How does a nanobody grip a surface where grease and charge lie side by side? The target here was a DUF732 domain-containing protein from Actinomycetes. Its site, built from helices and their adjoining loops, mixed leucines, alanines and valine with charged side chains and exposed backbone. A binder had to cover the nonpolar parts without leaving polar groups buried and unpartnered.

The target sequence: MKRLLLLAGLSAMVGLAAPAHAAPSGVDGQFLATLSGAGLSHRASDQATVSAGRAVCQLMDAGLSPMDTVVAVQATNPGFTIQTAGQFAAISTAHYCPEHM

The starting nanobody: EVQLVESGGGLVQPGGSLRLSCAASGGTSYYQVSGWFRQAPGKEREFVAAINLKRRKTAYADSVKGRFTISADNSKNTAYLQMNSLKPEDTAVYYCAKIKRGSAADWGQGTLVTVSS

Co-folded model of the target and the binder:
Amino acid sequence: MKRLLLLAGLSAMVGLAAPAHAAPSGVDGQFLATLSGAGLSHRASDQATVSAGRAVCQLMDAGLSPMDTVVAVQATNPGFTIQTAGQFAAISTAHYCPEHM
Amino acid sequence: EVQLVESGGGLVQPGGSLRLSCAASGGTSYYQVSGWFRQAPGKEREFVAAINLKRRKTAYADSVKGRFTISADNSKNTAYLQMNSLKPEDTAVYYCAKIKRGSAADWGQGTLVTVSS
């Protein structure tokens, strides 16, 4: 199954039971779709996931290095390995603050 | 070992204010960043605010921008979170973290903030 492609496009098929909330638009929707395709859907809600992704950029704006930011991501997401935290941080940066790349 | 101790939590009405403190004791560590995180009951821990202790640059979660102000007094090894215009959604245990270069963060035990009418 191509999870990367299907999750980005499924909002219309599933909308009968929960139409408006299932397909966040814009950057948040693209971010969530990329995470899901990478198998990183860790948080209980889309709002919590988006907030965690934006926090990556906010930490780097405060002056954390990329590695220190990854450590902070791991610390706030129990069960993340350092590799998973790094992947989450990279996806977040690419969507919300590509200038930090 | 270094201990981080949060204080200043409590019960406050909506629209009220609280000031949290996070003091480091039990040794000397060179922290680059001090931050605040919070965890509401049944929810995941989330970022609130951070300050770079040398450059004094600050960052905030979108949900608290304009209402919360982080600051630090390096001579006391203490970071502060001024919380204004508090809402019921701000109810959580607030955790302080201090981050060293290349190391895991040190965490405090948390202080409870309850915003209820």

All structures were computed, and every verdict on binding came from a prediction of the interface, never from a measurement. Numbering runs sequentially along each chain, without an antibody scheme. Each mutant was compared with its parent, the best design up to that point.

## I99F

We began in the binder's CDR3, where I99 rested against target L64 and D68. With I99F, the modelled interaction got stronger, and this mutant became the parent. F99 kept L64 and traded D68 for A72, while binder A59 lost contact with target A62. The larger ring probably spanned this nonpolar patch better.

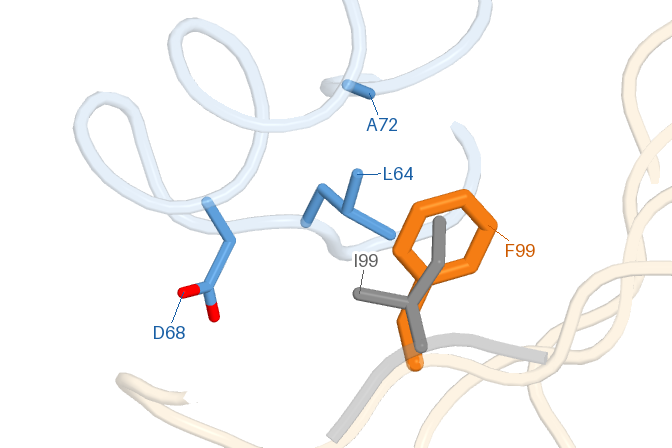
I99F beside target L64, D68 and A72, with the old side chain gray, the new one orange and target residues blue. Here and below, any dashes link polar atoms that lie close in one sampled model; the description keeps to bonds found in a majority of the models.

## K57H and A104M

In CDR2, K57 lay against target D61 and hydrogen-bonded to its backbone; in CDR3, A104 only grazed target V71. Together, K57H and A104M made the modelled interaction much weaker, leaving no reliable pose. Histidine may have lacked lysine's reach, or methionine may have crowded the helix.

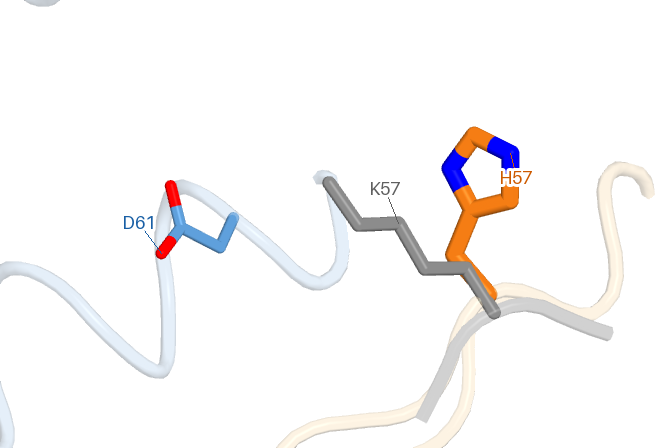
K57H with target D61.

## F99Q

Next came F99Q, replacing the ring that covered target L64 and A72. The modelled interaction weakened sharply, and the binder could not be placed with confidence. A polar amide was presumably a poor cover for those hydrocarbon side chains.

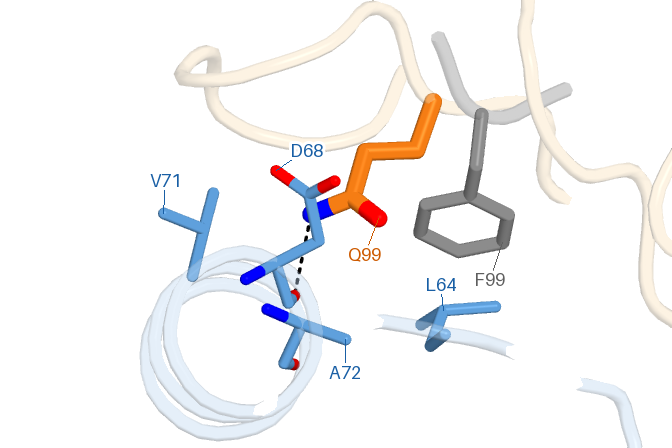
F99Q with target L64, D68, V71 and A72.

## A50N

Binder A50, in CDR2, made only faint contact with target L59 and A62. A50N brought a large drop in the modelled interaction, with no dependable pose. Faint contact need not mean spare room: asparagine likely pushed bulk and polarity into a tight, nonpolar space.

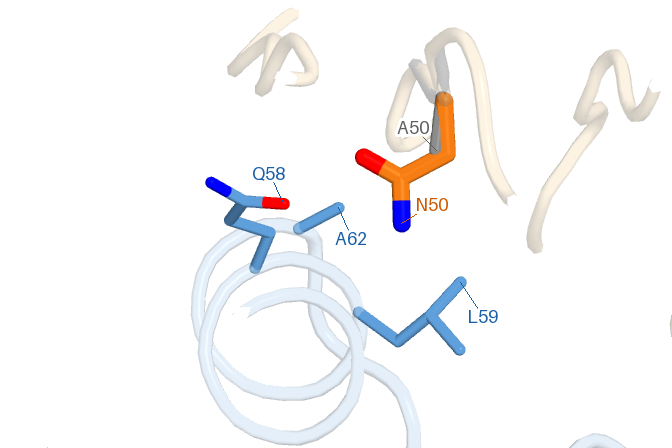
A50N, overlaid on the parent's pose, with target Q58, L59 and A62.

## A50Y and S103A

A50Y changed the same alanine near target L59 and A62, while S103A changed a CDR3 serine that brushed target D68. The modelled interaction was far weaker, and the pose uncertain. Crowding by tyrosine would fit the asparagine result, though S103A could have contributed.

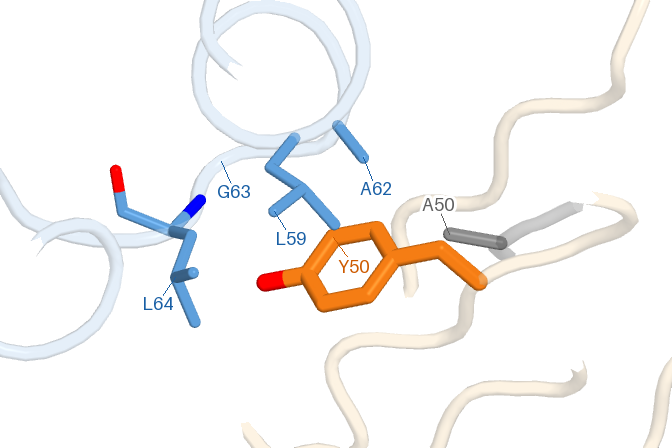
A50Y with target L59, A62, G63 and L64.

## N52P

In CDR2, N52 hydrogen-bonded to the backbone of target A62. After N52P, the modelled interaction got weaker. Both P52 and binder V33 now sat against A62, but the hydrogen bond was gone. Proline has no donor, and the added packing apparently did not compensate.

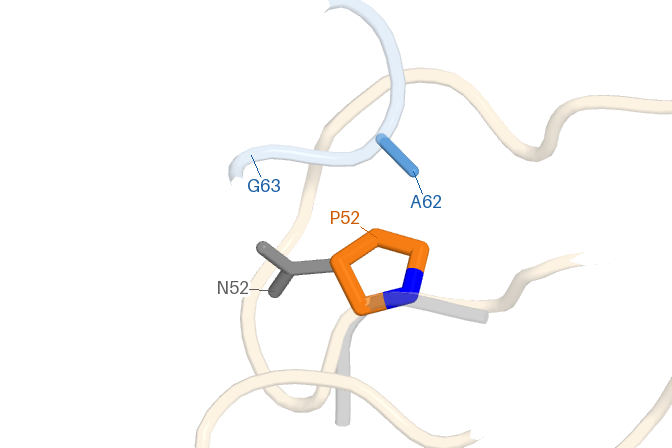
N52P with target A62 and G63.

## R101K and G102D

In CDR3, R101 skimmed target S65 and D68, and G102 bonded to D68 through its backbone. R101K with G102D left the modelled interaction essentially unchanged, so the parent stayed. K101 still skimmed D68, and D102 kept the backbone bond despite bringing like charges together. Perhaps solvent softened the repulsion.

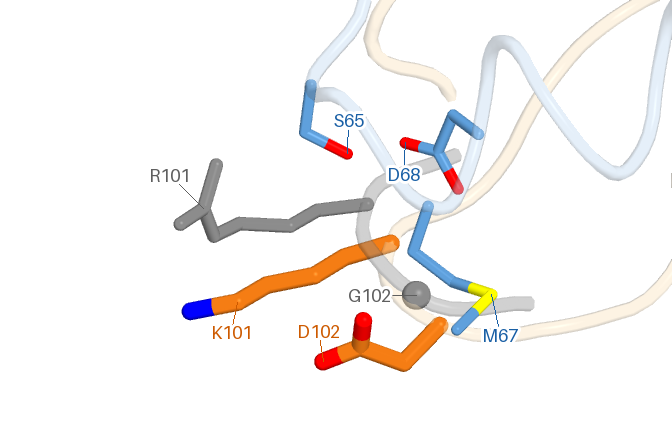
G102D and R101K with target S65, M67 and D68.

## V33K

V33, in CDR1, leaned on target L64. With V33K the modelled interaction became much stronger, giving us a new parent. K33 kept L64, reached D68 and formed a salt bridge with it. Lysine plausibly suited both neighbours, offering a hydrocarbon stem to the leucine and a positive tip to the aspartate.

Other binder residues adjusted too. N52 exchanged its earlier bond for a backbone-to-backbone bond with target A62 and a bond to the G63 backbone. F37 gained contact with target A72, and K57 stopped packing against D61.

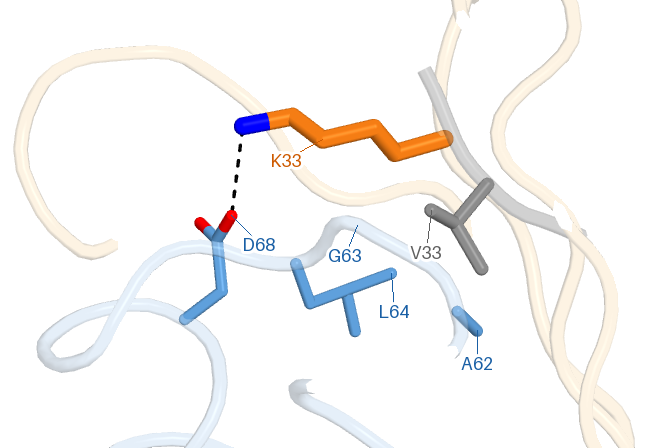
V33K with target A62, G63, L64 and D68.

## A50V and R55S

A50V and R55S both lay in CDR2, where A50 lightly touched target L59, A62 and L64, and R55 grazed G63. The modelled interaction fell steeply, with no trustworthy pose. Even valine may have been too large at position 50, although the loss of arginine could also have mattered.

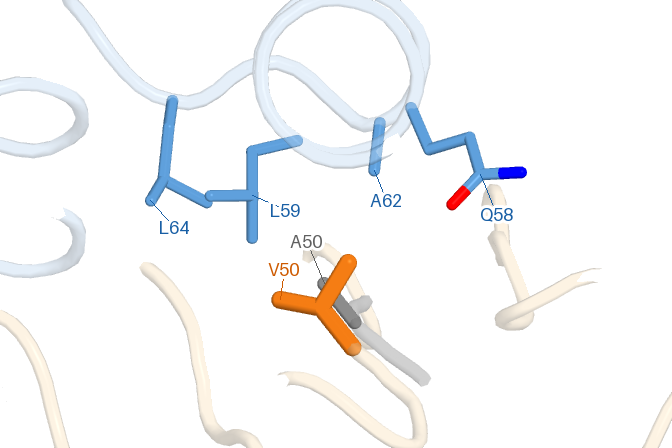
A50V with target Q58, L59, A62 and L64.

## F99S and S103L

F99 now covered target L64, D68 and A72, while S103 just reached M67 and V71. Combining F99S with S103L gave a much weaker modelled interaction and no convincing placement. Serine probably left the nonpolar patch uncovered; leucine's effect could not be separated.

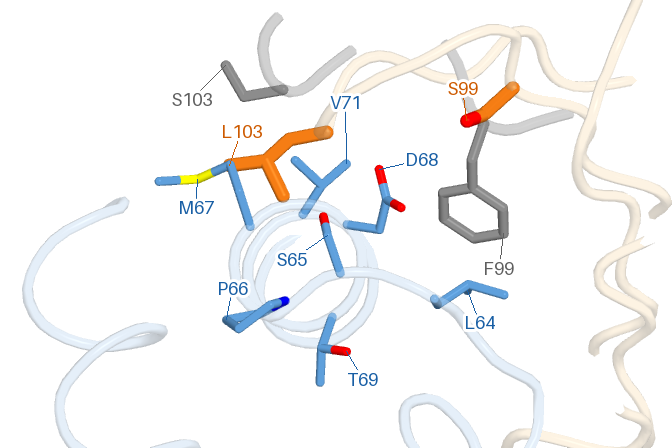
S103L and F99S, overlaid on the parent's pose, with target L64, S65, P66, M67, D68, T69 and V71.

## F99Q alongside K33

F99Q was then made in the K33 parent, removing the ring from target L64, D68 and A72. The modelled interaction was far weaker, and no pose was secure. The salt bridge apparently could not stand in for the ring's packing.

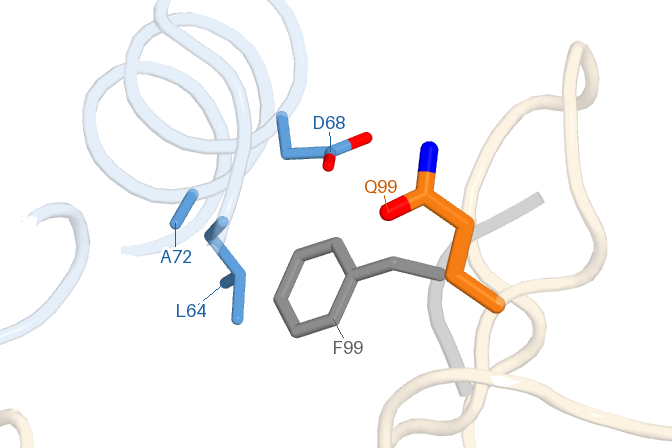
F99Q, overlaid on the parent's pose, with target L64, D68 and A72.

## T58D and A105L

T58, in CDR2, brushed target D61 and A62, and A105, in CDR3, hardly reached V71. T58D with A105L strengthened the modelled interaction, and both mutations were carried forward. L105 packed against V71 and A72, while D58 remained peripheral. Binder K57 gained contact with target G63, and F37 lost A72. Leucine's added coverage seemed the likelier cause, but neither mutation was tested alone.

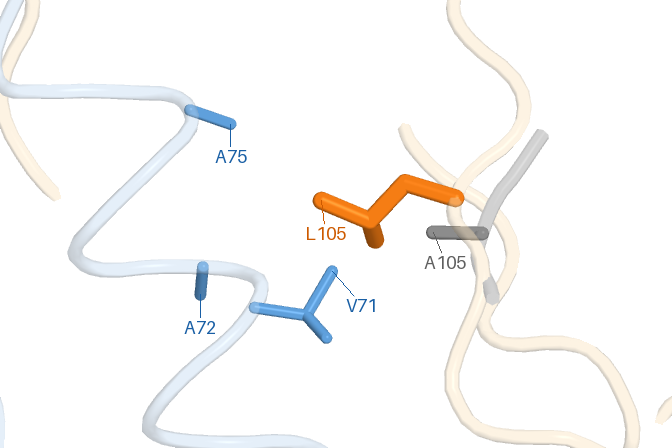
A105L with target V71, A72 and A75.

## K100A and S103G

In CDR3, K100 grazed target D68, and S103 now rested on M67. The modelled interaction held about level with K100A and S103G, and the parent was retained. A100 still grazed D68, while G103 only skimmed M67, D68 and V71. Neither original side chain appeared essential.

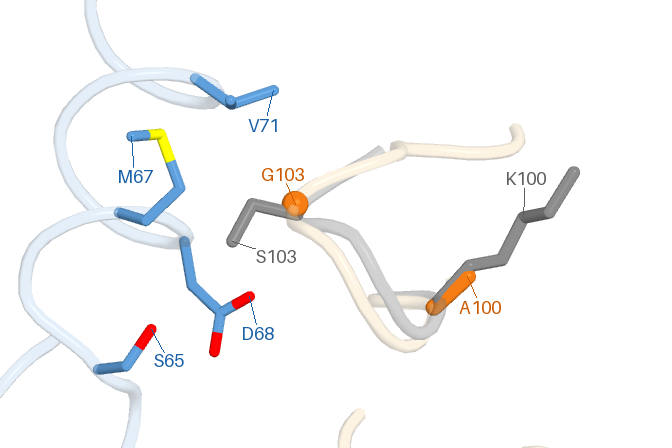
S103G and K100A with target S65, M67, D68 and V71.

## D58I and A104P

Binder D58 lightly touched target D61 and A62, and binder A104 did the same at V71. A weaker modelled interaction followed D58I and A104P. I58 brushed only A62, and P104 still brushed V71. Elsewhere, binder R45 lost its backbone bond to target R43, and S103 its packing against M67. Proline may have reshaped CDR3, but the contacts did not settle the cause.

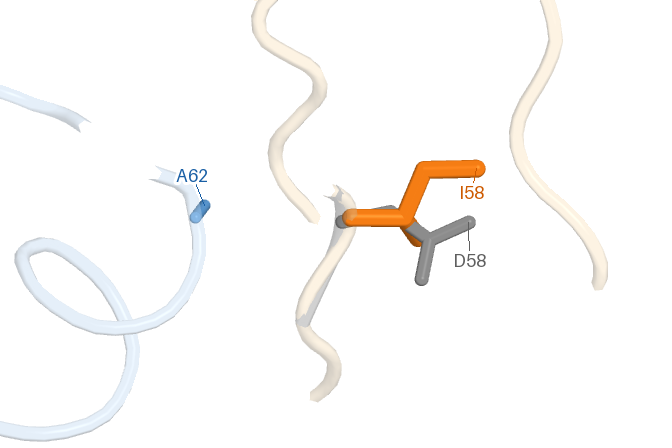
D58I with target A62.

## F99Q alongside D58 and L105

In this parent too, F99Q replaced a ring lying on target L64, D68 and A72. The modelled interaction weakened greatly, without a credible pose. Nearby L105 apparently could not make up for the missing phenylalanine.

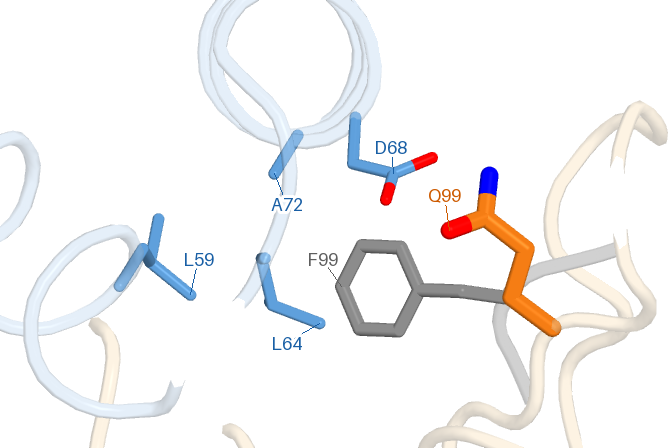
F99Q, overlaid on the parent's pose, with target L59, L64, D68 and A72.

## K33E and F99Y

K33E altered the lysine that touched target L64 and salt-bridged D68; F99Y added a hydroxyl to the ring on L64, D68 and A72. The modelled interaction became far weaker, and the pose could not be trusted. Glutamate probably repelled D68, though burying a hydroxyl might also have been costly.

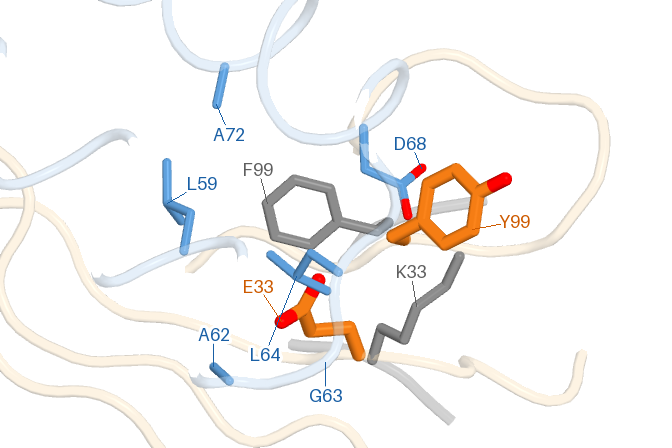
F99Y and K33E, overlaid on the parent's pose, with target L59, A62, G63, L64, D68 and A72.

## The resulting design

The best design carried V33K, T58D, I99F and A105L. Its interface was predicted with confidence, and its modelled interaction was much stronger than that of the starting nanobody.

Its sequence: EVQLVESGGGLVQPGGSLRLSCAASGGTSYYQKSGWFRQAPGKEREFVAAINLKRRKDAYADSVKGRFTISADNSKNTAYLQMNSLKPEDTAVYYCAKFKRGSALDWGQGTLVTVSS

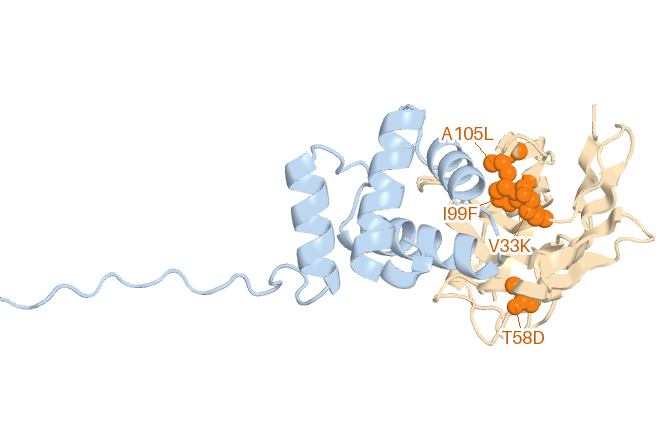
The final complex, with the target pale blue, the binder pale orange and the mutated side chains as orange spheres.

So what did this target want? The predictions favored a nonpolar aromatic ring at binder position 99, over target L64 and A72, and a long, positive side chain at 33, reaching across L64 to D68. They favored alanine at 50 and a hydrogen-bonding residue at 52, facing the backbone of target A62 and G63. Leucine at 105, against target V71 and A72, was supported only together with D58.

The binder's framework supplied further contacts, untested by mutation: F47 on target A55, Q58 and L59, F37 on T76, W107 on A75, and E44 and R45 at R43. Binder positions 100 to 103 tolerated some changes. The predictions argued against glutamine or serine at 99, extra bulk at 50, proline at 52 and probably negative charge at 33.